# Side-chain swaps in a minibinder against the phosphatase PhoE

The site on the broad specificity phosphatase PhoE from Streptosporangiales poses a mixed chemical problem. A strand and its neighbouring loops present backbone groups that need hydrogen-bond partners, alongside hydrophobic side chains and charges of both signs. A binder must suit this patchwork while paying for the water it displaces.

Target sequence: MLFVRHASTPGMRGARFPSGREGADPSSLEAAARLTASLGSFETGPAFVSPARAAWETAVAMGLEPVVVAALAEQDHGRWSGLPYEEVAVREPESFARWLADRDAAPHGGESRSAAAERVARWLDERHEQEGDSGAGRSGSGGGGRAVVVCDVGAIRAALGHALGADPAPFDLAPLSLTQLSAAREGWRIGYVNRKAAS

Starting sequence of the 74-residue minibinder: MRKYRIKVEDHELILGIDDDGNIVSISVDGKEYELGEVERVKDGYVIIFNEELQKLFGNTESIIVAKDDLEEIS

Structure prediction before any mutation:
Amino acid sequence: MLFVRHASTPGMRGARFPSGREGADPSSLEAAARLTASLGSFETGPAFVSPARAAWETAVAMGLEPVVVAALAEQDHGRWSGLPYEEVAVREPESFARWLADRDAAPHGGESRSAAAERVARWLDERHEQEGDSGAGRSGSGGGGRAVVVCDVGAIRAALGHALGADPAPFDLAPLSLTQLSAAREGWRIGYVNRKAAS
Amino acid sequence: MRKYRIKVEDHELILGIDDDGNIVSISVDGKEYELGEVERVKDGYVIIFNEELQKLFGNTESIIVAKDDLEEIS
């Protein structure tokens, strides 16, 4: 399974909480179109996308035919969605500090980091059999190979944390970066993390 | 310190691991490199590459090395 962090958006450059409604930067989508050469055997596999607009645009620019998966959405940040991190830190310093320190907190009225990570983990485990070499994909829609998943950093970190059984805090992920997971006999194995698009 | 071998993609890594279980050295295809950051995780290591190693591994920032994949050679 190959994770692609979607193309850059104005909100990503502006250090804002993701809203899922922004389109990707045109120059970043041009770079996304060149990622197809980096897909290798993943090019012919199934493609999944988060419900974010930029994730869809990235997948289309890569020449994929994606299926939208609600479980891959970024954490719902409630009233903080689309706001600059710095603005929230100034206006709601205690809530912001709690959000940073406690992965179970949802002071913004949305979804906790742990709840978002749990739904991503469930989706991964539901696909575990289809990602194996056993040929279990005879049903047609989810079968037969290495999936490409286009989403944002939060969903990818949730996938990494699930594979590690540990907090994925050390992982930074660039826009359009590649991160590889493969199905082991039990659980998931991480191959590489944050591979940036080559020339 | 003991040395361990692992193959990562097309490269052979030799990791020096001290008695406390910390990675203290890395060589790739017979050449020693400066070790970046390493974090121990359950049953393995997260190796965060410095700039030179990132370029060597196709602009990859980090890899995961499972302890079960390490072959002791010294």
């Amino acid at each position: 399974m190959l994770f692609v962090r979607h193309a850059s958006t104005p909100g990503m450059r502006g250090a804002r909480f993701p809203s899922g409604r922004e389109g990707a930067d045109p120059s970043s989508l041009e770079a996304a179109a060149r990622l197809t050469a980096s897909l290798g055997s993943f090019e012919t596999g199934p493609a999944f996308v988060s419900p974010a607009r930029a994730a869809w645009e990235t997948a289309v620019a890569m020449g994929l035919e994606p299926v939208v998966v609600a479980a891959l959405a970024e954490q719902d940040h409630g009233r903080w969605s689309g706001l600059p991190y710095e603005e929230v830190a100034v206006r709601e310093p205690e809530s912001f500090a709690r959000w940073l320190a406690d992965r179970d907190a949802a002071p913004h009225g949305g979804e906790s980091r742990s709840a978002a990570a749990e739904r991503v983990a469930r989706w991964l485990d539901e696909r575990h059999e289809q990602e194996g070499d056993s040929g279990a994909g005879r049903s047609g829609s989810g079968g037969g190979g290495r999936a490409v998943v286009v989403c944002d950093v939060g969903a990818i970190r949730a996938a990494l944390g699930h594979a590690l059984g540990a907090d994925p805090a050390p992982f930074d992920l660039a826009p359009l970066s590649l991160t590889q997971l493969s199905a082991a006999r039990e659980g998931w194995r991480i191959g590489y993390v944050n591979r940036k698009a080559a020339s | 310190m003991r040395k361990y071998r692992i193959k990562v993609e097309d490269h052979e890594l030799i990791l020096g691991i001290d008695d406390d279980g910390n990675i203290v050295s890395i060589s790739v295809d017979g050449k020693e490199y400066e070790l970046g950051e390493v974090e121990r995780v359950k049953d393995g290591y997260v190796i965060i590459f410095n700039e030179e190693l990132q370029k060597l591994f196709g602009n990859t920032e980090s890899i995961i090395v499972a302890k079960d994949d390490l072959e002791e050679i010294s």

All structures and binding effects described here come from computation, not experiment. Each round makes one swap in the parent sequence, meaning the best binder so far. Residues belong to the binder unless identified as the target's.

## 1. Asparagine in place of Glu61

Glu61, on strand 6, pairs its backbone with target Val193 and Asn194, and also hydrogen-bonds to and lies against the latter. The predicted annotation for this swap is affinity-reducing, so the parent sequence stays. The variant has no reliable modelled placement, but a carboxylate may suit target Asn194 better than a neutral amide does.

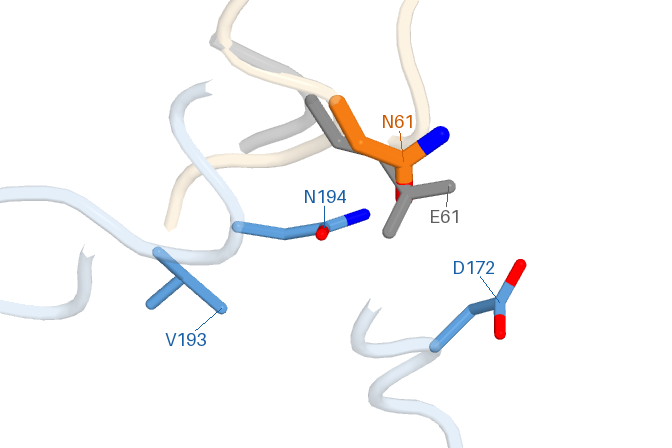
Asparagine (orange) in place of Glu61 (gray), with target Asp172, Val193 and Asn194 in blue. Throughout, dashed lines are the polar contacts of just the one model drawn; a bond that most other predictions lack is treated as absent in the text.

## 2. Glutamine in place of Glu9

Glu9 reaches from a loop to form a salt bridge with target Arg195. The swap can be thought of as a large downgrade to predicted binding, and it is dropped. No dependable binding mode emerges. Glutamine has nearly the shape of glutamate, which points to the missing charge as the cause.

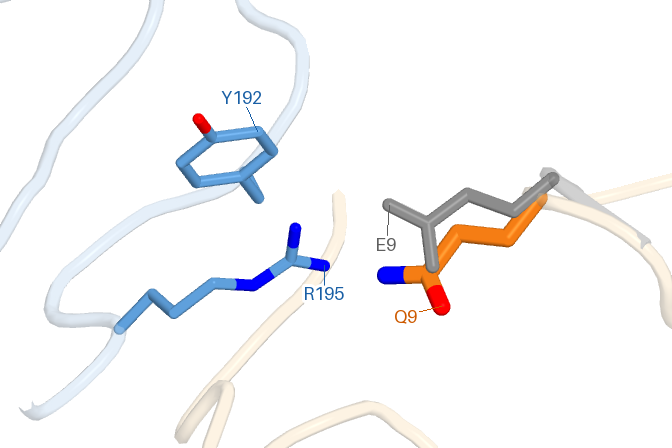
Glutamine in place of Glu9, overlaid on the parent's pose beside target Tyr192 and Arg195.

## 3. Threonine in place of Ser62

Ser62, on strand 6, shares a backbone hydrogen bond with target Val193. The swap enters as a predicted improvement on the parent sequence and is carried forward. Thr62 keeps that bond and also nestles against target Val193, while Val41 loses contact with target Leu164. The added methyl group and threonine's preference for strands probably both help.

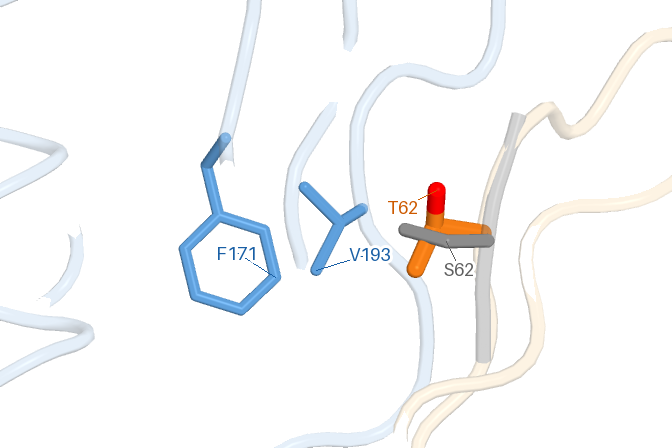
Threonine in place of Ser62, with target Phe171 and Val193.

## 4. Phenylalanine in place of Gln54

Gln54, in helix 1, only grazes target Lys196. The computed annotation is strongly affinity-reducing, and Gln54 stays. The variant cannot be placed with confidence, and so faint an original contact does not explain a loss this large.

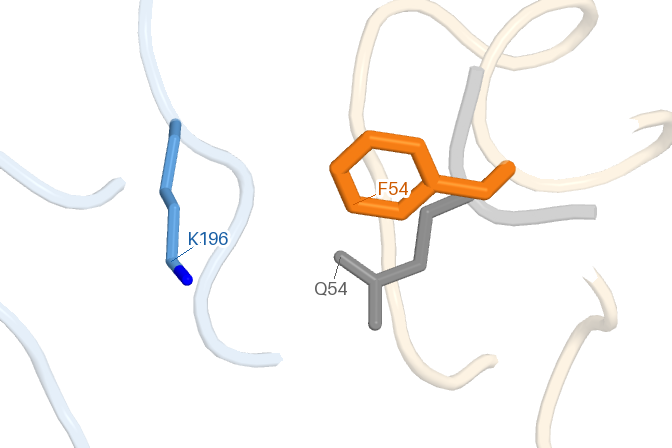
Phenylalanine in place of Gln54, near target Lys196.

## 5. Asparagine in place of Glu9

This round returns to the loop glutamate that pairs with target Arg195. The swap amounts to a large downgrade in modelled binding and is not kept. The bound geometry is uncertain, but asparagine is both neutral and shorter, so it presumably cannot replace the salt bridge.

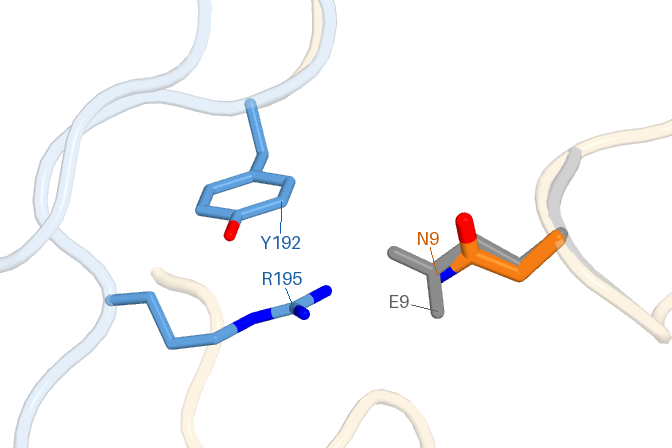
Asparagine in place of Glu9, superimposed on the parent's pose with target Tyr192 and Arg195.

## 6. Valine in place of Ile64

Ile64, on strand 6, rests against target Phe171 and Ile190. The entry here is a large predicted improvement, and Val64 joins the parent sequence.

Val64 still touches target Ile190 and gains a backbone hydrogen bond with target Gly191, while Thr62 takes over the contact with target Phe171. Elsewhere, Glu39 meets target Pro170, and Glu61 comes close to the like charge of target Asp172. The smaller side chain plausibly lets the binder and target strands settle closer and extend their pairing.

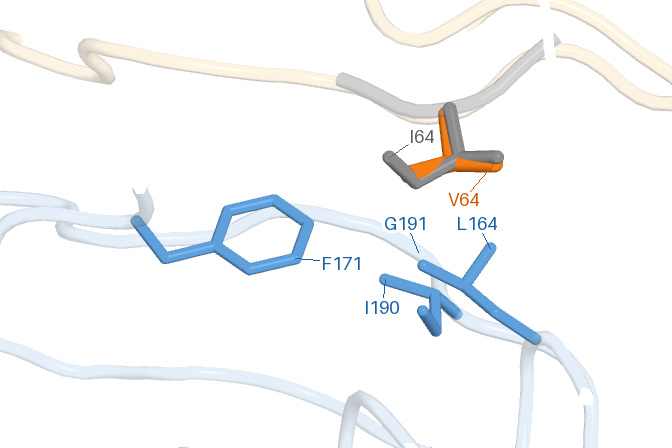
Valine in place of Ile64, among target Leu164, Phe171, Ile190 and Gly191.

## 7. Glutamate in place of Asp68

Asp68 lies in a loop, in marginal contact with target Arg189. The predicted annotation is roughly affinity-neutral, so Asp68 remains. The longer Glu68 forms a salt bridge with that arginine, and Glu61 no longer sits close to target Asp172. Both changes look favorable, so the contacts do not explain the lack of gain.

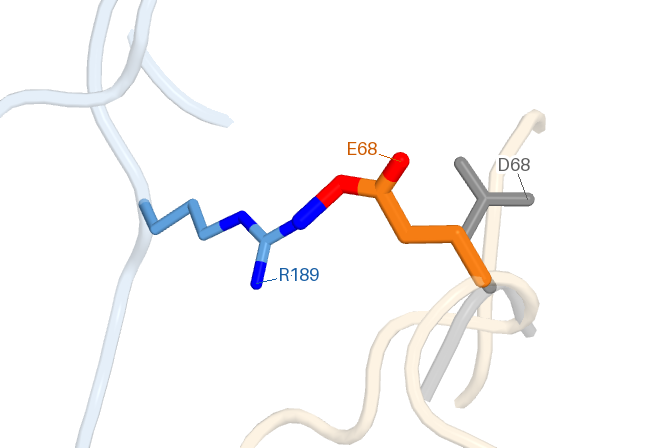
Glutamate in place of Asp68, beside target Arg189.

## 8. Serine in place of Asp69

Asp69, in the same loop, makes a salt bridge with target Arg189. This swap is best read as a downgrade to predicted binding and is set aside. Ser69 hydrogen-bonds to the arginine, but that bond alone seems a poor substitute for the ion pair.

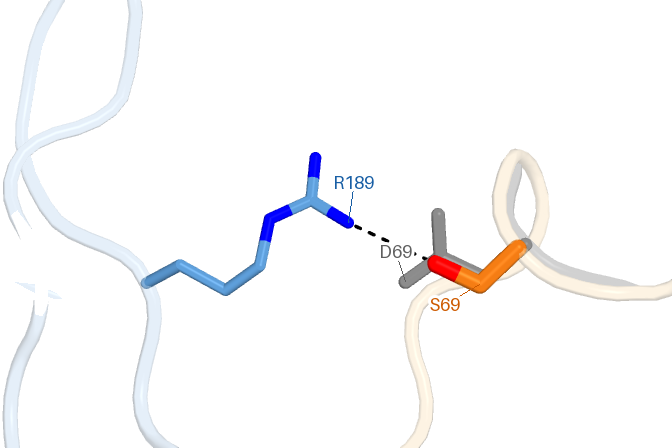
Serine in place of Asp69, beside target Arg189.

## 9. Serine in place of Asn59

Asn59, in the loop before strand 6, leans on target Lys196 and shares a backbone hydrogen bond with it. The swap registers as a large computed regression from the parent sequence, which stands. No trustworthy pose results. Serine has the same backbone groups, so asparagine's side chain may matter for shaping the loop or for contact with the lysine.

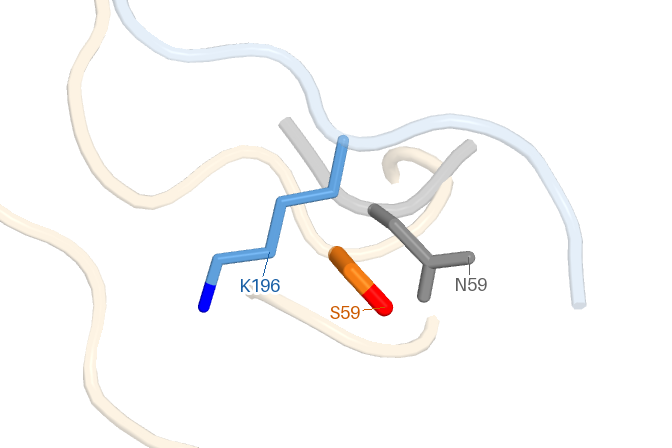
Serine in place of Asn59, with target Lys196.

## 10. Alanine in place of Asp69

Here a methyl side chain replaces the loop acid that pairs with target Arg189. The modelled annotation is affinity-reducing, and Asp69 is retained. Ala69 hardly reaches the arginine, and added contact between Thr60 and target Arg195 apparently fails to offset the lost salt bridge.

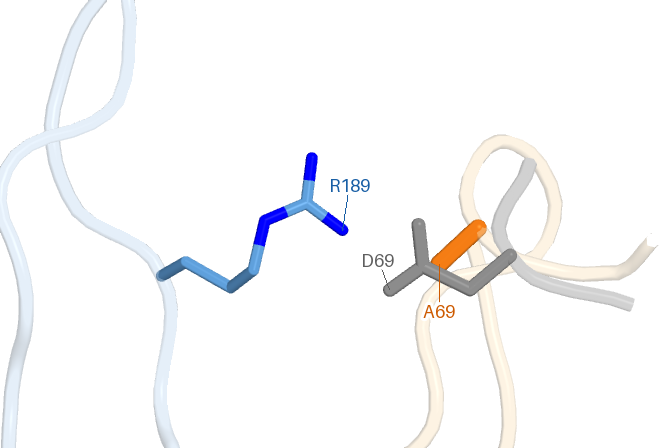
Alanine in place of Asp69, near target Arg189.

## 11. Tyrosine in place of Asp69

The same partner of target Arg189 now becomes an aromatic residue. The swap counts as a large downgrade to expected binding and is discarded. The complex has no convincing predicted arrangement. Because tyrosine fares worse than serine or alanine, its bulk may add a penalty beyond the loss of charge.

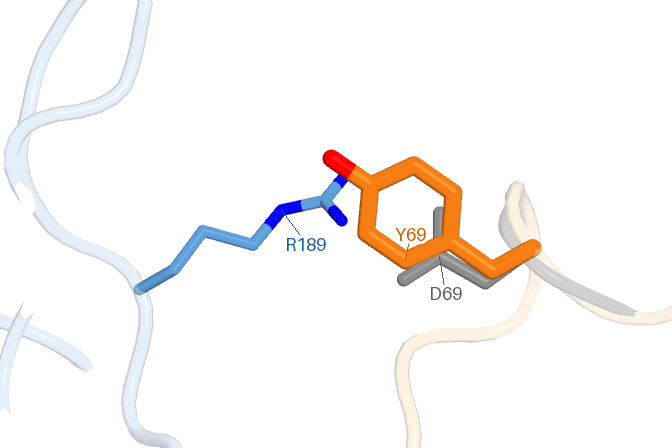
Tyrosine in place of Asp69, overlaid on the parent's pose beside target Arg189.

## 12. Glutamine in place of Glu9

This swap recurs in a parent sequence that now carries Thr62 and Val64, with Glu9 still paired to target Arg195. It enters as a large predicted regression, and Glu9 stays.

Gln9 merely brushes target Tyr192 and Arg195, and Ile63 loses its contact with target Tyr192. Gln54 gains a hydrogen bond to target Lys196, and Glu61 is no longer near target Asp172. Neither change appears to make up for the missing charge at position 9.

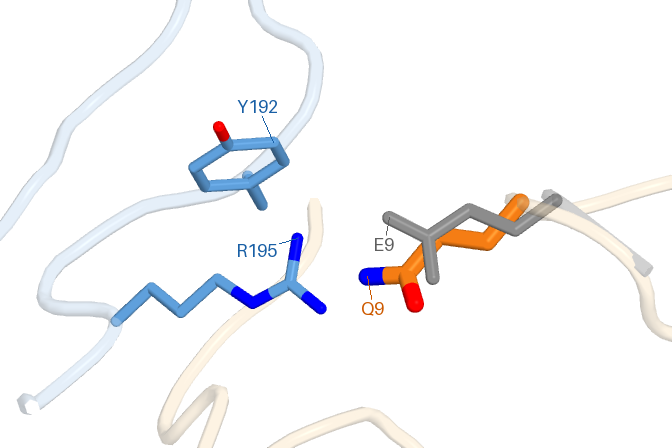
Glutamine in place of Glu9, with target Tyr192 and Arg195.

## 13. Alanine in place of Ile63

Ile63, on strand 6, sits against target Tyr192. The predicted annotation is strongly affinity-reducing, leaving the parent sequence unchanged. The variant's position on the target is unresolved. Alanine is probably too small to cover the aromatic ring, and it also favors strands less than isoleucine does.

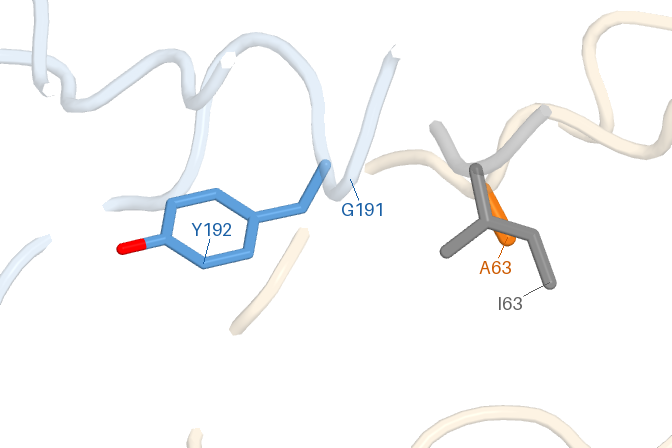
Alanine in place of Ile63, with target Gly191 and Tyr192.

## 14. Histidine in place of Gly44

Gly44, on strand 5, has no lasting contact with the target. The swap can be thought of as an upgrade to predicted binding, and His44 is carried forward.

His44 lies against target Leu164. Nearby, Lys42 now touches target Gly165 and Ala166 and hydrogen-bonds to the glycine's backbone, while Glu39 leaves target Pro170. The gain likely reflects fuller coverage of the end of this target helix.

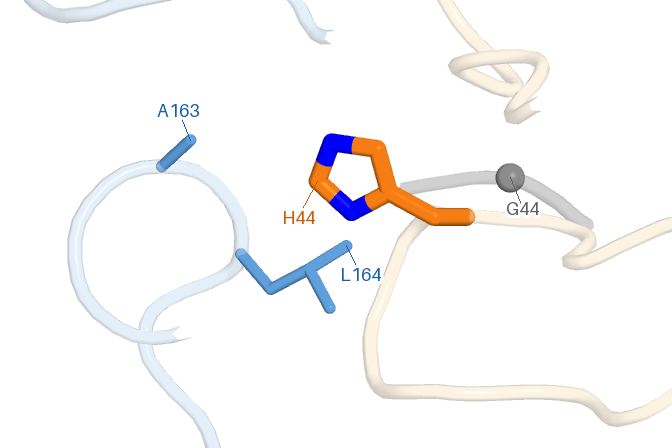
Histidine in place of Gly44, beside target Ala163 and Leu164.

## 15. Glutamate in place of Lys67

Lys67 is a loop residue with no persistent partner on the target. The computed entry shows essentially no change from the parent sequence, which is kept. Glu67 finds no partner either, which probably explains why the charge reversal is tolerated.

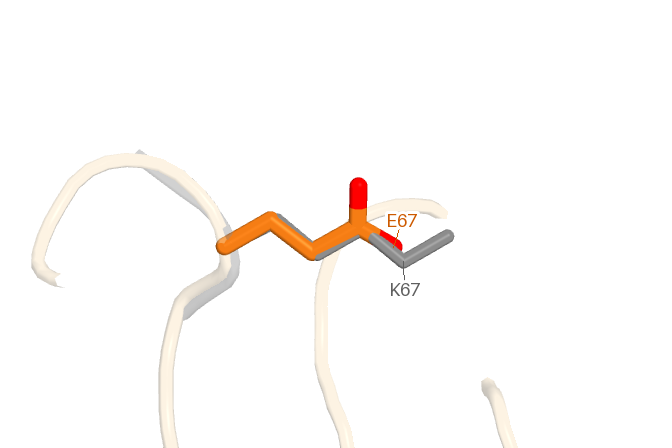
Glutamate in place of Lys67, with no target residue near enough to draw.

## 16. Glutamine in place of Asp69

A longer, neutral amide replaces the acid that forms a salt bridge with target Arg189. The predicted annotation is about affinity-neutral, and Asp69 stays. Gln69 both hydrogen-bonds to the arginine and lies along it, while neighbouring Asp68 takes up the salt bridge. That compensation, unseen with serine or alanine in the earlier parent sequence, may account for the difference.

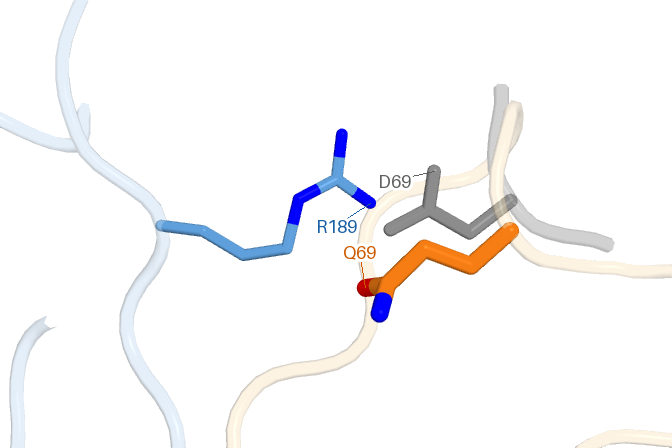
Glutamine in place of Asp69, beside target Arg189.

## 17. Aspartate in place of Glu61

Glu61 lies against target Asn194, with backbone and side-chain hydrogen bonding, and is close to the negative target Asp172. This reads as a neutral swap for modelled binding and is not adopted. Asp61 keeps the contacts with target Asn194 and avoids the like charge, suggesting that the repulsion costs little.

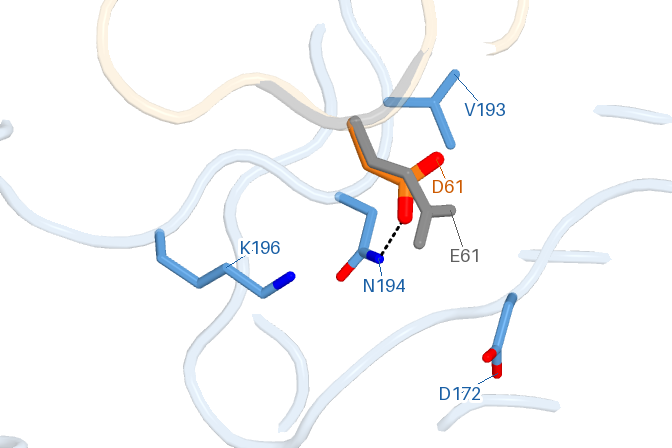
Aspartate in place of Glu61, with target Asp172, Val193, Asn194 and Lys196.

## 18. Isoleucine in place of Glu61

A branched hydrocarbon replaces the same glutamate between target Asp172 and Asn194. The swap enters as a predicted regression from the parent sequence and is dropped. Ile61 keeps the backbone bond to target Asn194 and touches both it and target Lys196, but the side-chain hydrogen bond is gone. That loss seems to outweigh the extra packing and the relief from repulsion.

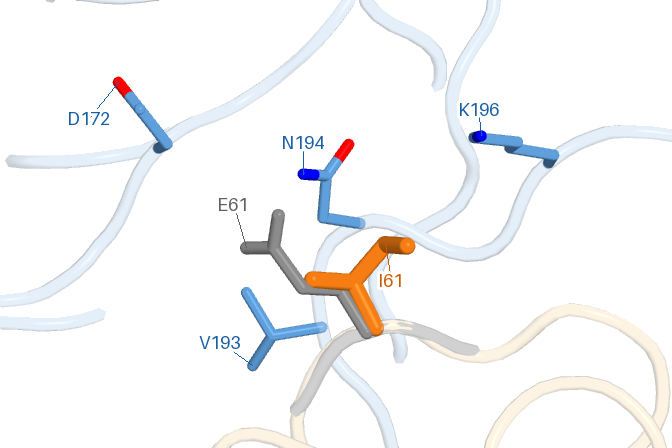
Isoleucine in place of Glu61, with target Asp172, Val193, Asn194 and Lys196.

## The best design and what the target wants

The best design carries threonine in place of Ser62, valine in place of Ile64 and histidine in place of Gly44. Its predicted binding is far better than that of the start, and its interface is modelled with confidence.

Final sequence: MRKYRIKVEDHELILGIDDDGNIVSISVDGKEYELGEVERVKDHYVIIFNEELQKLFGNTETIVVAKDDLEEIS

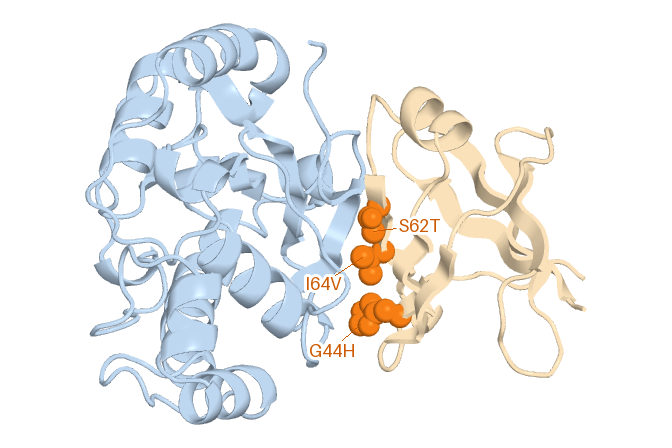
The final complex, with the target pale blue, the binder pale orange and the side chains of His44, Thr62 and Val64 as orange spheres.

The predictions favor a binder whose residues 59 to 64 pair backbone to backbone with target Gly191, Val193, Asn194 and Lys196. Along this stretch they prefer asparagine at 59, either acid at 61, and then a run of β-branched side chains. Thr62 meets target Phe171 and Val193, Ile63 covers target Tyr192, and the compact Val64 fits against target Phe171 and Ile190.

Around that strand, the predictions favor acids facing the target's arginines. Glu9, opposite target Arg195, tolerates neither amide tried. Target Arg189 is served by Asp69, or about equally by Gln69 with Asp68 supplying the charge. Histidine at 44 extends the interface over target Leu164, while position 67 accepts either charge.

The computed results argue against neutralizing Glu9, shrinking Asn59 or Ile63, and placing asparagine or isoleucine at 61. They also disfavor serine or alanine at 69 and, more strongly, tyrosine at 69 or phenylalanine at 54.